# A nanobody against the helical face of a DUF1353 protein

A tryptophan on one of the target's helices was the landmark of this site, with a tyrosine beside it, a phenylalanine on a nearby loop and charged side chains all around. The target was a bacterial DUF1353 domain-containing protein, and the binder was a nanobody of 113 residues.

Target sequence: MKYRELRSYKYCLVEDEQRHVEIFENAHNDYISLNHGSLIIKVGFAWDGSSVPLKRFVPQWVYDFDKYCKIASLVHDSLCQLIREELLSKSHKWYIDELYRDMCIEGGMSKRRADFRYRVLRLAPDAGISIRRYPRGKIMEV

Starting nanobody: DVQLVESGGGLVQPGGSLRLSCAASESDFGYYIFAWYRQGPGEQRELVAVISSEGRTKYADSVKGRFTISRDNAKNMVYLLMSNLRPEDTAVYYCNRKEREPWGQGTQVTVSS

Predicted starting complex, target first:
């Protein structure tokens, strides 16, 4: 995976990323294509690198060891964005969260730490995929 | 390093039932997502059913309401119960942790009168 660090989003892809996922539903937007389990994330896609909901309620180390989870967070953020845009059913969120754990383990994270991150994600299973939760109901910070 | 062995295939009549089994090695079975795939003659391998580490399931539309994926973490087993079988369900069925090498030999299911 090739990426560039950014100030606002932390990371941006500098080449396409392709990965297989076990999702039956097809979906696409300008940067993300999901077709018969083939996930393609195009150059220019930007993401936070942690994908952990409720970051202000968890210690920084829960989402800062992104050397193990950088690709995992890319995949998780992209699929969650398709759900936020109502292009992919939110019924897939349980799988997307478990896939994140699996990919962190493959990236070298211990199973105990990956399971803990997974449990944090599941405390708010709709966080990160709700339109009402993210941009427009929280304008007070602007 | 999980080794997967499929079994339980055979010849059945249309409308019949069959239970496929997938035996996993002694690795960390309980942490992993498992899936069943199938490949018909001259076709690409396709995803059929998925089961999470916690037992949540997903199914292809073509098999919803007829097939049931399950797991037994104590025995390191994944199952596919197939009901109301149709000729188009004829395929080699594979169990896999993810769509990755190596695939097992699979188990042949043939639905024919």
């Amino acid at each position: 995976m090739k990426y560039r660090e950014l100030r606002s989003y932390k990371y941006c892809l500098v080449e396409d990323e392709q990965r297989h996922v076990e999702i039956f539903e097809n979906a696409h937007n300008d940067y993300i294509s999901l077709n018969h389990g083939s996930l393609i994330i195009k150059v220019g896609f930007a993401w936070d690198g942690s994908s952990v909901p409720l970051k202000r309620f968890v210690p920084q180390w829960v989402y800062d060891f992104d050397k193990y989870c950088k690709i995992a967070s890319l995949v998780h953020d992209s699929l969650c964005q398709l759900i936020r845009e109502e292009l992919l059913s939110k019924s897939h969120k349980w799988y997307i969260d478990e896939l994140y754990r699996d990919m962190c383990i493959e990236g070298g994270m211990s199973k105990r730490r990956a399971d803990f991150r997974y449990r944090v994600l599941r405390l708010a299973p709709d966080a990160g995929i709700s339109i009402r939760r993210y941009p427009r109901g929280k304008i007070m910070e602007v | 390093d999980v080794q997967l062995v499929e079994s339980g295939g055979g010849l059945v009549q249309p409308g019949g039932s069959l239970r496929l089994s997938c035996a996993a090695s002694e690795s960390d079975f309980g942490y992993y997502i498992f899936a069943w795939y199938r490949q018909g003659p001259g076709e690409q391998r396709e995803l059929v059913a998925v089961i999470s580490s916690e037992g949540r399931t997903k199914y292809a539309d073509s098999v919803k309401g007829r097939f049931t994926i399950s797991r037994d973490n104590a025995k390191n087993m994944v199952y596919l119960l197939m009901s109301n079988l149709r000729p188009e369900d004829t395929a080699v069925y594979y169990c896999n942790r993810k769509e990755r090498e190596p695939w097992g030999q699979g188990t042949q299911v043939t639905v024919s009168s």

All structures and effects reported here came from computational prediction, and none was measured. Each variant was made from the best design so far, called the parent, and compared with it. Residues are numbered sequentially along each chain, without an antibody numbering scheme.

## CDR2 beside the aromatic patch

For the variant with methionine in place of Lys58, the predicted strength of binding grew greatly. The lysine, in CDR2, had lain against the target's Phe24, Trp94 and Tyr95 and hydrogen-bonded to the backbone of its Glu22. Methionine gave up that bond and, in this model, the Tyr95 contact, but stayed against Phe24 and Trp94. A flexible, uncharged chain probably suited these rings better than a charge that had to shed water to sit among them. This variant became the parent.

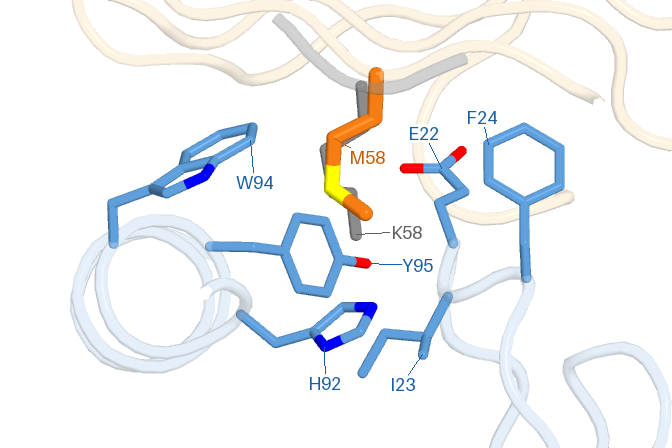
Methionine in place of Lys58 near the target's Glu22, Phe24, Trp94 and Tyr95, with the old side chain in gray, the new one in orange and target residues in blue. Dashes in these pictures mark polar contacts in a single prediction; some don't hold up in repeat predictions, and the text doesn't count them.

The variant with phenylalanine in place of Thr57 was a worse predicted binder than the parent. Both residues only grazed the target's Trp94, so the added ring found no real partner. Elsewhere, the binder's Glu54 gained contact with the target's Tyr118, and its Lys98 with the target's Glu22. These contacts did not explain the loss, and threonine stayed.

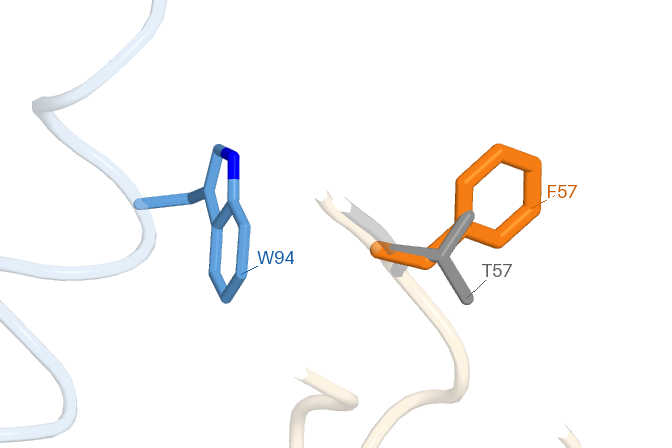
Phenylalanine in place of Thr57, shown with the target's Trp94.

## The charged flanks and the center of the face

My read on threonine in place of Arg97 was a large loss in predicted affinity. In the parent, this CDR3 arginine formed a salt bridge with the target's Asp102. The variant could not be placed on the target with confidence, so its contacts were unknown. A short, neutral side chain presumably could neither reach the aspartate nor balance its charge.

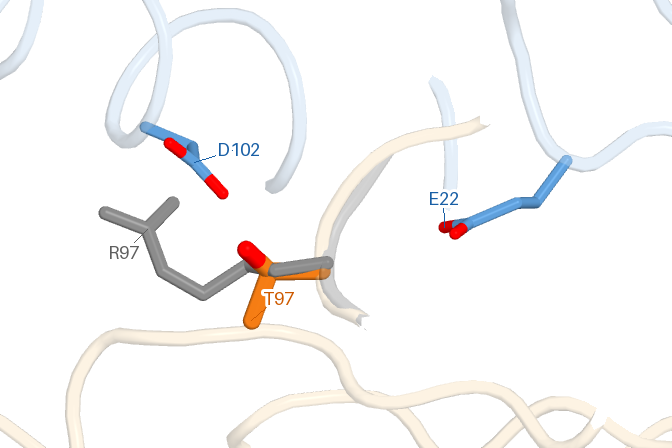
Threonine in place of Arg97, laid onto the parent's pose, with the target's Glu22 and Asp102.

What tryptophan in place of Glu26 did to modelled binding was weaken it severely. The glutamate, in CDR1, had only brushed the target's Lys111, and the variant yielded no reliable binding mode. So light a contact hardly accounted for the result. Losing a negative charge near the lysine may have mattered, or the bulky indole may have disturbed the loop. Glutamate was kept.

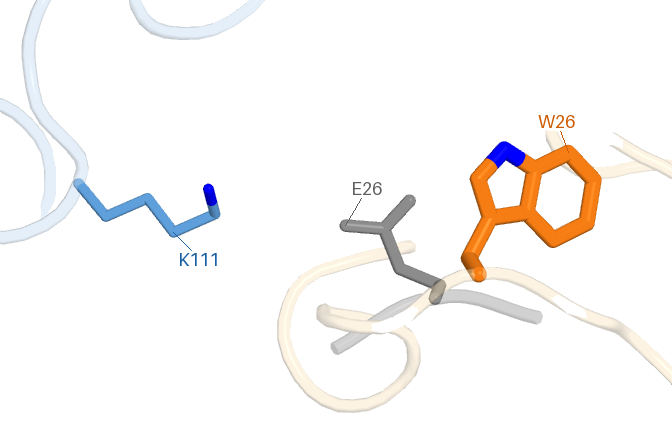
Tryptophan in place of Glu26, shown with the target's Lys111.

With asparagine in place of Arg97, predicted binding to the target was badly impaired. The arginine's salt bridge to the target's Asp102 was again removed, and again no trustworthy arrangement emerged. Asparagine can donate hydrogen bonds, but like threonine it is short and uncharged. Together the two variants suggested that this position needed arginine's reach, its charge or both.

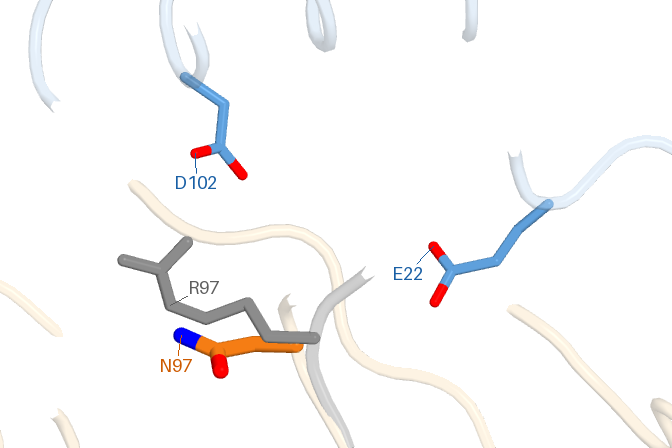
Asparagine in place of Arg97, overlaid on the parent's pose, with the target's Glu22 and Asp102.

For the variant with phenylalanine in place of Val50, the expected strength of binding shrank sharply. The valine, at the start of CDR2, had nestled against the target's Glu22, Phe24 and Tyr95. With phenylalanine, the model found no convincing way to seat the nanobody. The space was probably already filled, leaving a rigid ring no room despite the aromatic surroundings. Valine remained.

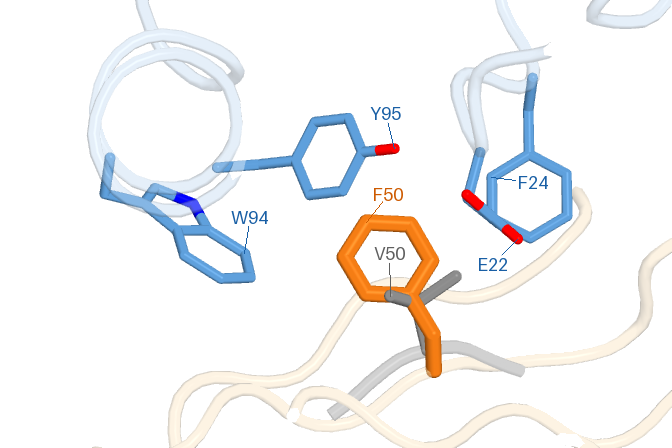
Phenylalanine in place of Val50, among the target's Glu22, Phe24, Trp94 and Tyr95.

## The loops around the helical face

The variant with phenylalanine in place of Tyr32 and glycine in place of Glu99 was a better predicted binder than the parent. In CDR1, the tyrosine had rested on the target's Ile105, whereas phenylalanine only skimmed its Asp102 and Lys111. In CDR3, the glutamate had leaned on and hydrogen-bonded to the target's His20. Glycine instead made a backbone hydrogen bond to the target's Glu22, while the binder's framework Tyr37 picked up a bond to His20.

Removing an acid near Glu22 could have eased repulsion, but this variant alone could not apportion the gain. Both substitutions were carried into the new parent.

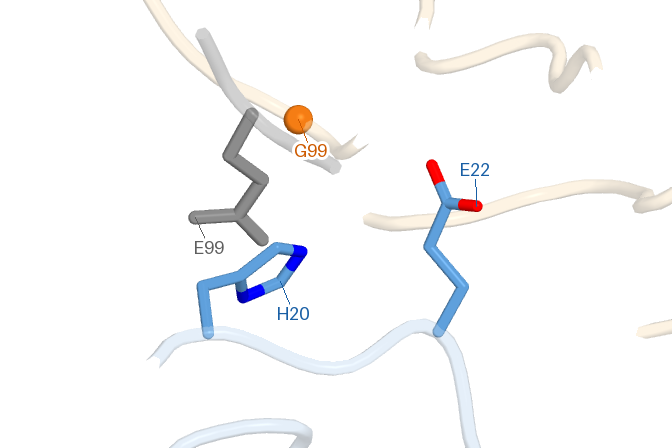
Glycine in place of Glu99, shown with the target's His20 and Glu22.

My read on leucine in place of Arg56 together with isoleucine in place of Met58 was a probable loss in affinity. Leucine kept the arginine's contact with the target's Trp94 and removed a positive charge close to its Arg122. However, where methionine had touched the target's Phe24, Trp94 and Tyr95 in this parent, isoleucine reached only Phe24. The binder's Val50 also lost Phe24, while its Phe32 gained the target's Asp102. The shorter, branched isoleucine may have covered the aromatic patch poorly, though it was not tried alone. Neither substitution was kept.

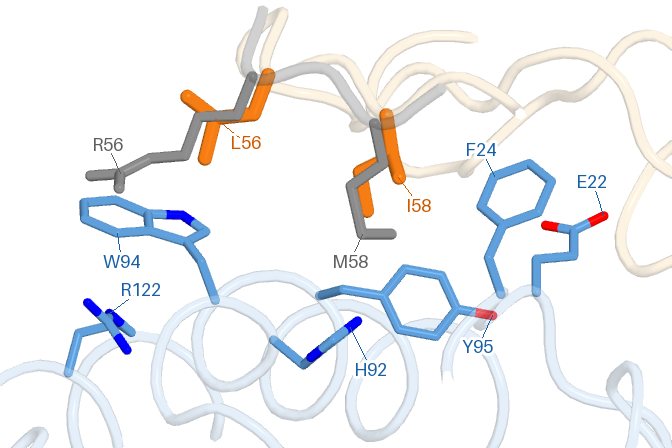
Leucine in place of Arg56 and isoleucine in place of Met58, with the target's Phe24, Trp94, Tyr95 and Arg122.

What glycine in place of Ser52 did to predicted binding was strengthen it. The CDR2 serine had pressed against the target's Trp94 and hydrogen-bonded to its Glu98, and glycine made only faint contact with either. The binder's Ile33 now reached the target's Leu99, and its Glu54 no longer sat close to the like-charged target Glu98, although Val50 lost contact with the target's Phe24. Removing the side chain may have let the loop settle more comfortably against the helix, which was apparently worth more than the hydrogen bond. This variant became the parent.

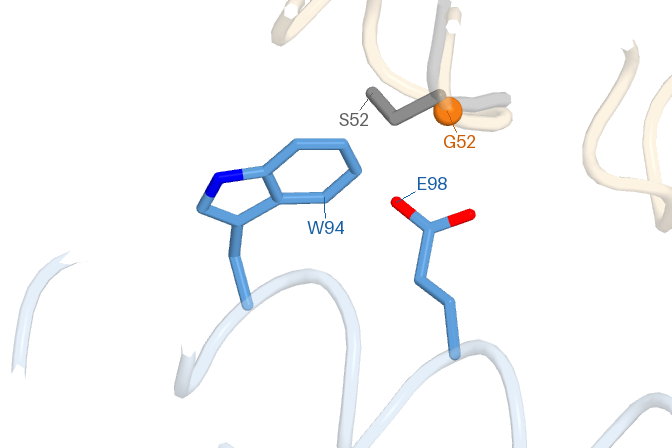
Glycine in place of Ser52, beside the target's Trp94 and Glu98.

## The CDR1 and CDR3 rim

With glycine in place of Ser27 and leucine in place of Tyr31, modelled binding to the target was preserved. The serine had just reached the target's Lys111, and glycine made no lasting contact. Leucine reproduced the tyrosine's role, lying against the target's Arg101, Lys111 and Asp115 and keeping the backbone hydrogen bond to Arg101. Since that bond came from the main chain, an aromatic ring seemed optional here. The parent was retained.

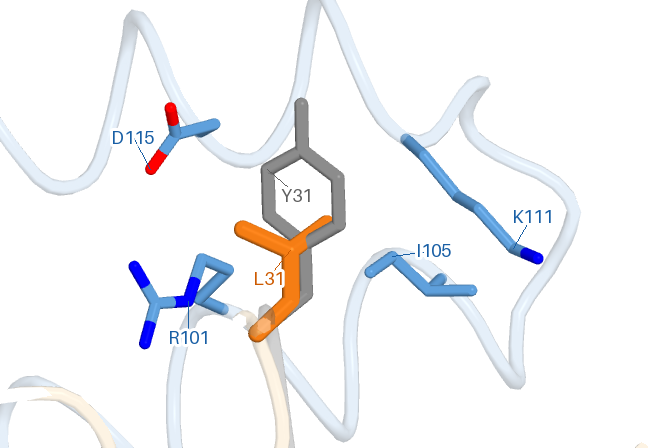
Leucine in place of Tyr31, with the target's Arg101, Ile105, Lys111 and Asp115.

For the variant with methionine in place of Gly99, the predicted strength of binding held steady. In this parent, glycine lay at the edge of contact with the target's His20 and Glu22. Methionine settled against His20, but this peripheral contact brought no evident benefit, and glycine stayed.

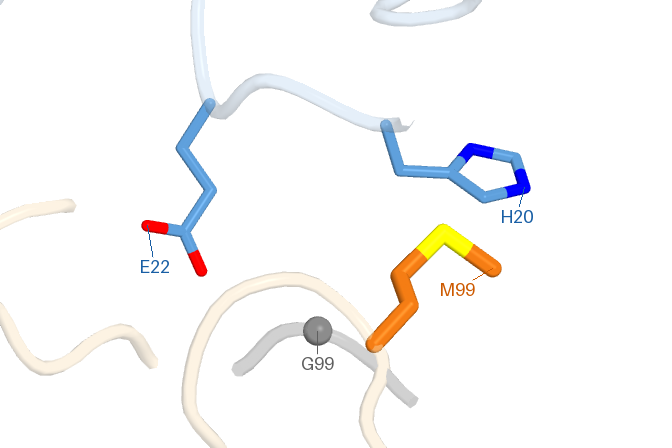
Methionine in place of Gly99, near the target's His20 and Glu22.

The variant with phenylalanine in place of Asp28 was a far worse predicted binder than the parent. The CDR1 aspartate had rested against the target's Lys111 in a salt bridge, and phenylalanine kept the contact without the charge pairing. The binder's Tyr31 lost its backbone bond to the target's Arg101, its Tyr37 no longer leaned on the target's Glu22, and its Glu54 came close to the target's Glu98 again. New contacts from Tyr31 to the target's Ile105 and from Val50 to its Phe24 did not compensate. Such widespread changes suggested that the bulky ring had shifted the whole fit. Aspartate was kept.

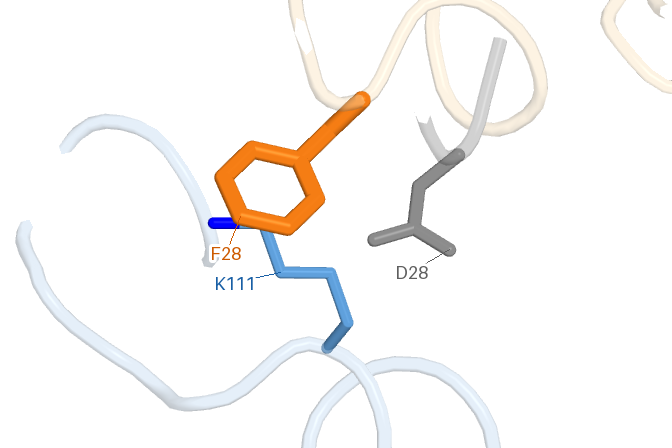
Phenylalanine in place of Asp28, shown with the target's Lys111.

My read on threonine in place of Gly99 was probably no real difference in affinity, and the parent stood. Glycine's light touch on the target's His20 and Glu22 gave way to no consistent contact at all. With glycine, methionine and threonine faring alike, the position appeared tolerant of neutral residues, and glycine's flexibility looked unnecessary.

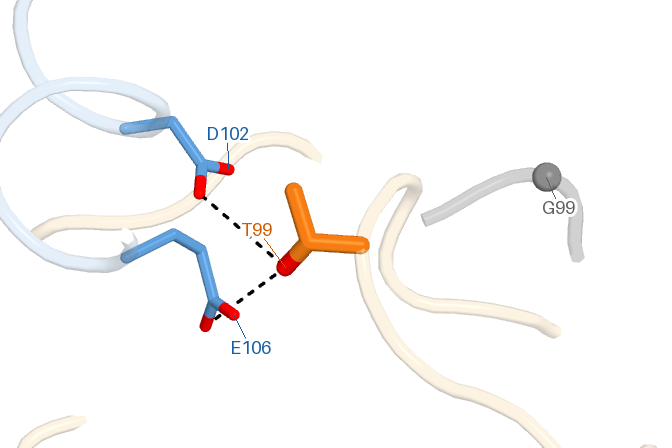
Threonine in place of Gly99, with the parent laid onto the variant's pose and the target's Asp102 and Glu106 drawn.

What tyrosine in place of Phe32 did to computed binding was leave it essentially as it was. Phenylalanine rested on the target's Ile105 in this parent, while the restored tyrosine only grazed its Asp102, Ile105 and Lys111. Because this reversal cost nothing evident, the earlier paired gain more likely came from replacing Glu99, although the parent had since acquired Gly52. Phenylalanine was retained.

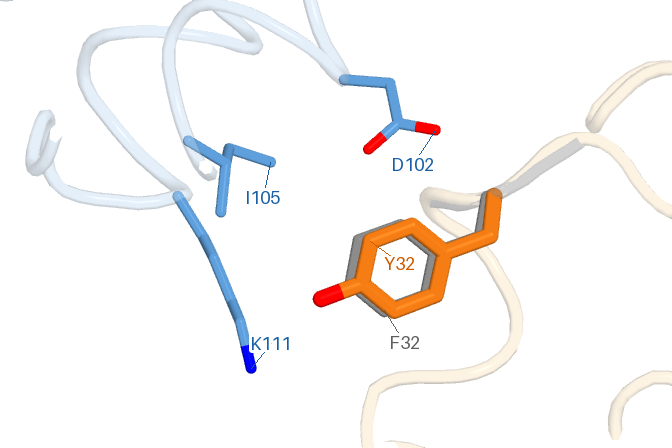
Tyrosine in place of Phe32, near the target's Asp102, Ile105 and Lys111.

With glycine in place of Asp28 and serine in place of Thr57, predicted binding to the target was maintained. Glycine gave up the salt bridge and scarcely reached the target's Lys111. Serine, like threonine, just brushed the target's Trp94, and the binder's Met58 gained contact with the target's His92. Unless the substitutions offset each other, the salt bridge was dispensable, which pointed to bulk as phenylalanine's problem at position 28. The parent was unchanged.

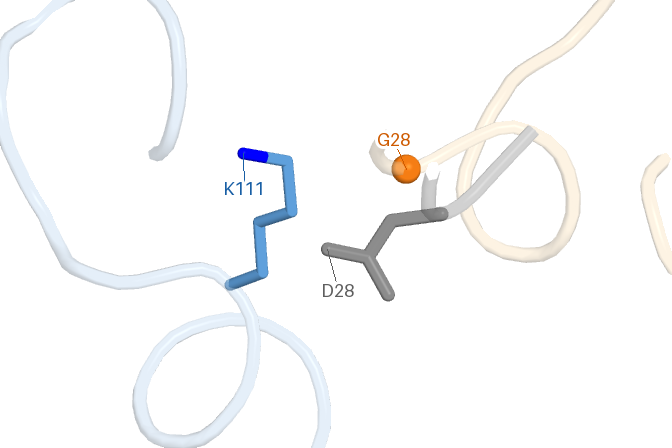
Glycine in place of Asp28, shown with the target's Lys111.

## CDR2 over Trp94 and Glu98

For the variant with methionine in place of Arg56, the expected strength of binding persisted, and arginine stayed. Both side chains lay against the target's Trp94, so a long chain seemed sufficient, with or without charge. This also made Ile58 the likelier cause of the earlier paired loss, although leucine at position 56 was never tested alone.

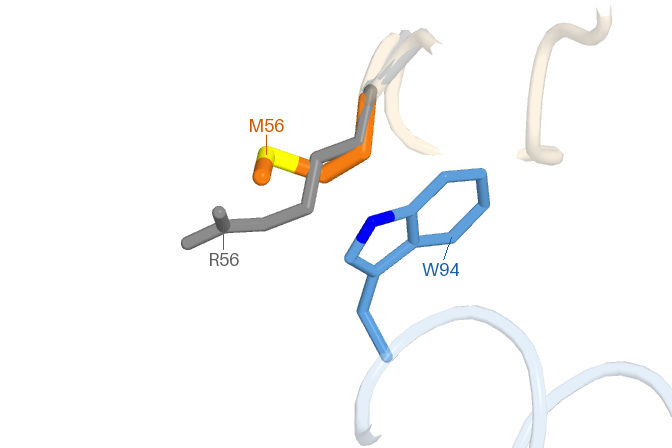
Methionine in place of Arg56, against the target's Trp94.

The variant with asparagine in place of Gly52 was a much worse predicted binder than the parent. Glycine had only skimmed the target's Trp94 and Glu98, whereas asparagine pressed against Glu98 and hydrogen-bonded to it. The binder's Val50 regained the target's Phe24, but its Ile33 lost the target's Leu99. Serine had shown the same pattern, so a side chain here probably propped the binder away from the helix, even while making a hydrogen bond. Glycine was kept.

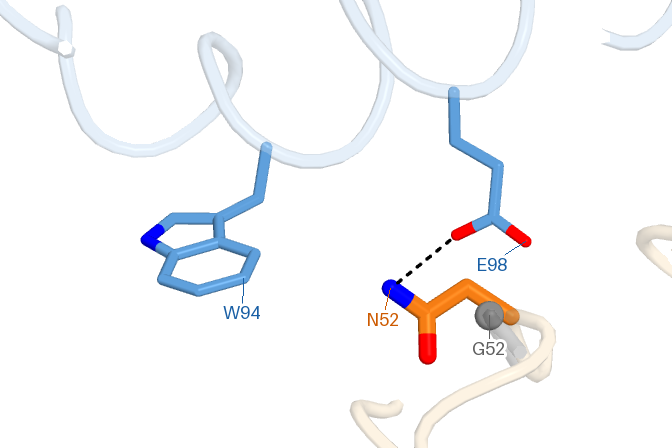
Asparagine in place of Gly52, beside the target's Trp94 and Glu98.

## The whole interface

The best design carried phenylalanine in place of Tyr32, glycine in place of Ser52, methionine in place of Lys58 and glycine in place of Glu99. It was predicted to bind far better than the starting nanobody, with a confidently modelled interface.

Final nanobody: DVQLVESGGGLVQPGGSLRLSCAASESDFGYFIFAWYRQGPGEQRELVAVIGSEGRTMYADSVKGRFTISRDNAKNMVYLLMSNLRPEDTAVYYCNRKGREPWGQGTQVTVSS

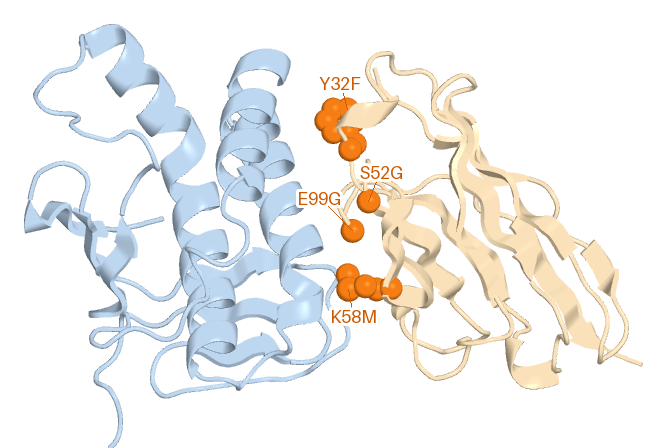
The final complex, with the target in pale blue, the binder in pale orange and the side chains that differ from the start as orange spheres.

The predictions favored a flexible, nonpolar side chain at binder position 58, spanning the target's Phe24, Trp94 and Tyr95, with a compact valine at 50 and a long chain at 56. They favored glycine at 52, which accompanied contact between the binder's Ile33 and the target's Leu99, and arginine at 97, facing the target's Asp102. The model also paired the binder's Ser53 with the target's Glu98 and Arg101, and its Lys98 and Arg100 with the target's Glu106, but those positions were never varied.

At the rim, the predictions favored keeping Glu26, which formed a salt bridge with the target's Lys111 in the final model. They accepted tyrosine or leucine at binder position 31, phenylalanine or tyrosine at 32, and each neutral residue tried at 99. They argued against aromatic bulk at 26, 28, 50 and 57, short neutral residues at 97, and adding a side chain at 52 for the sake of a hydrogen bond.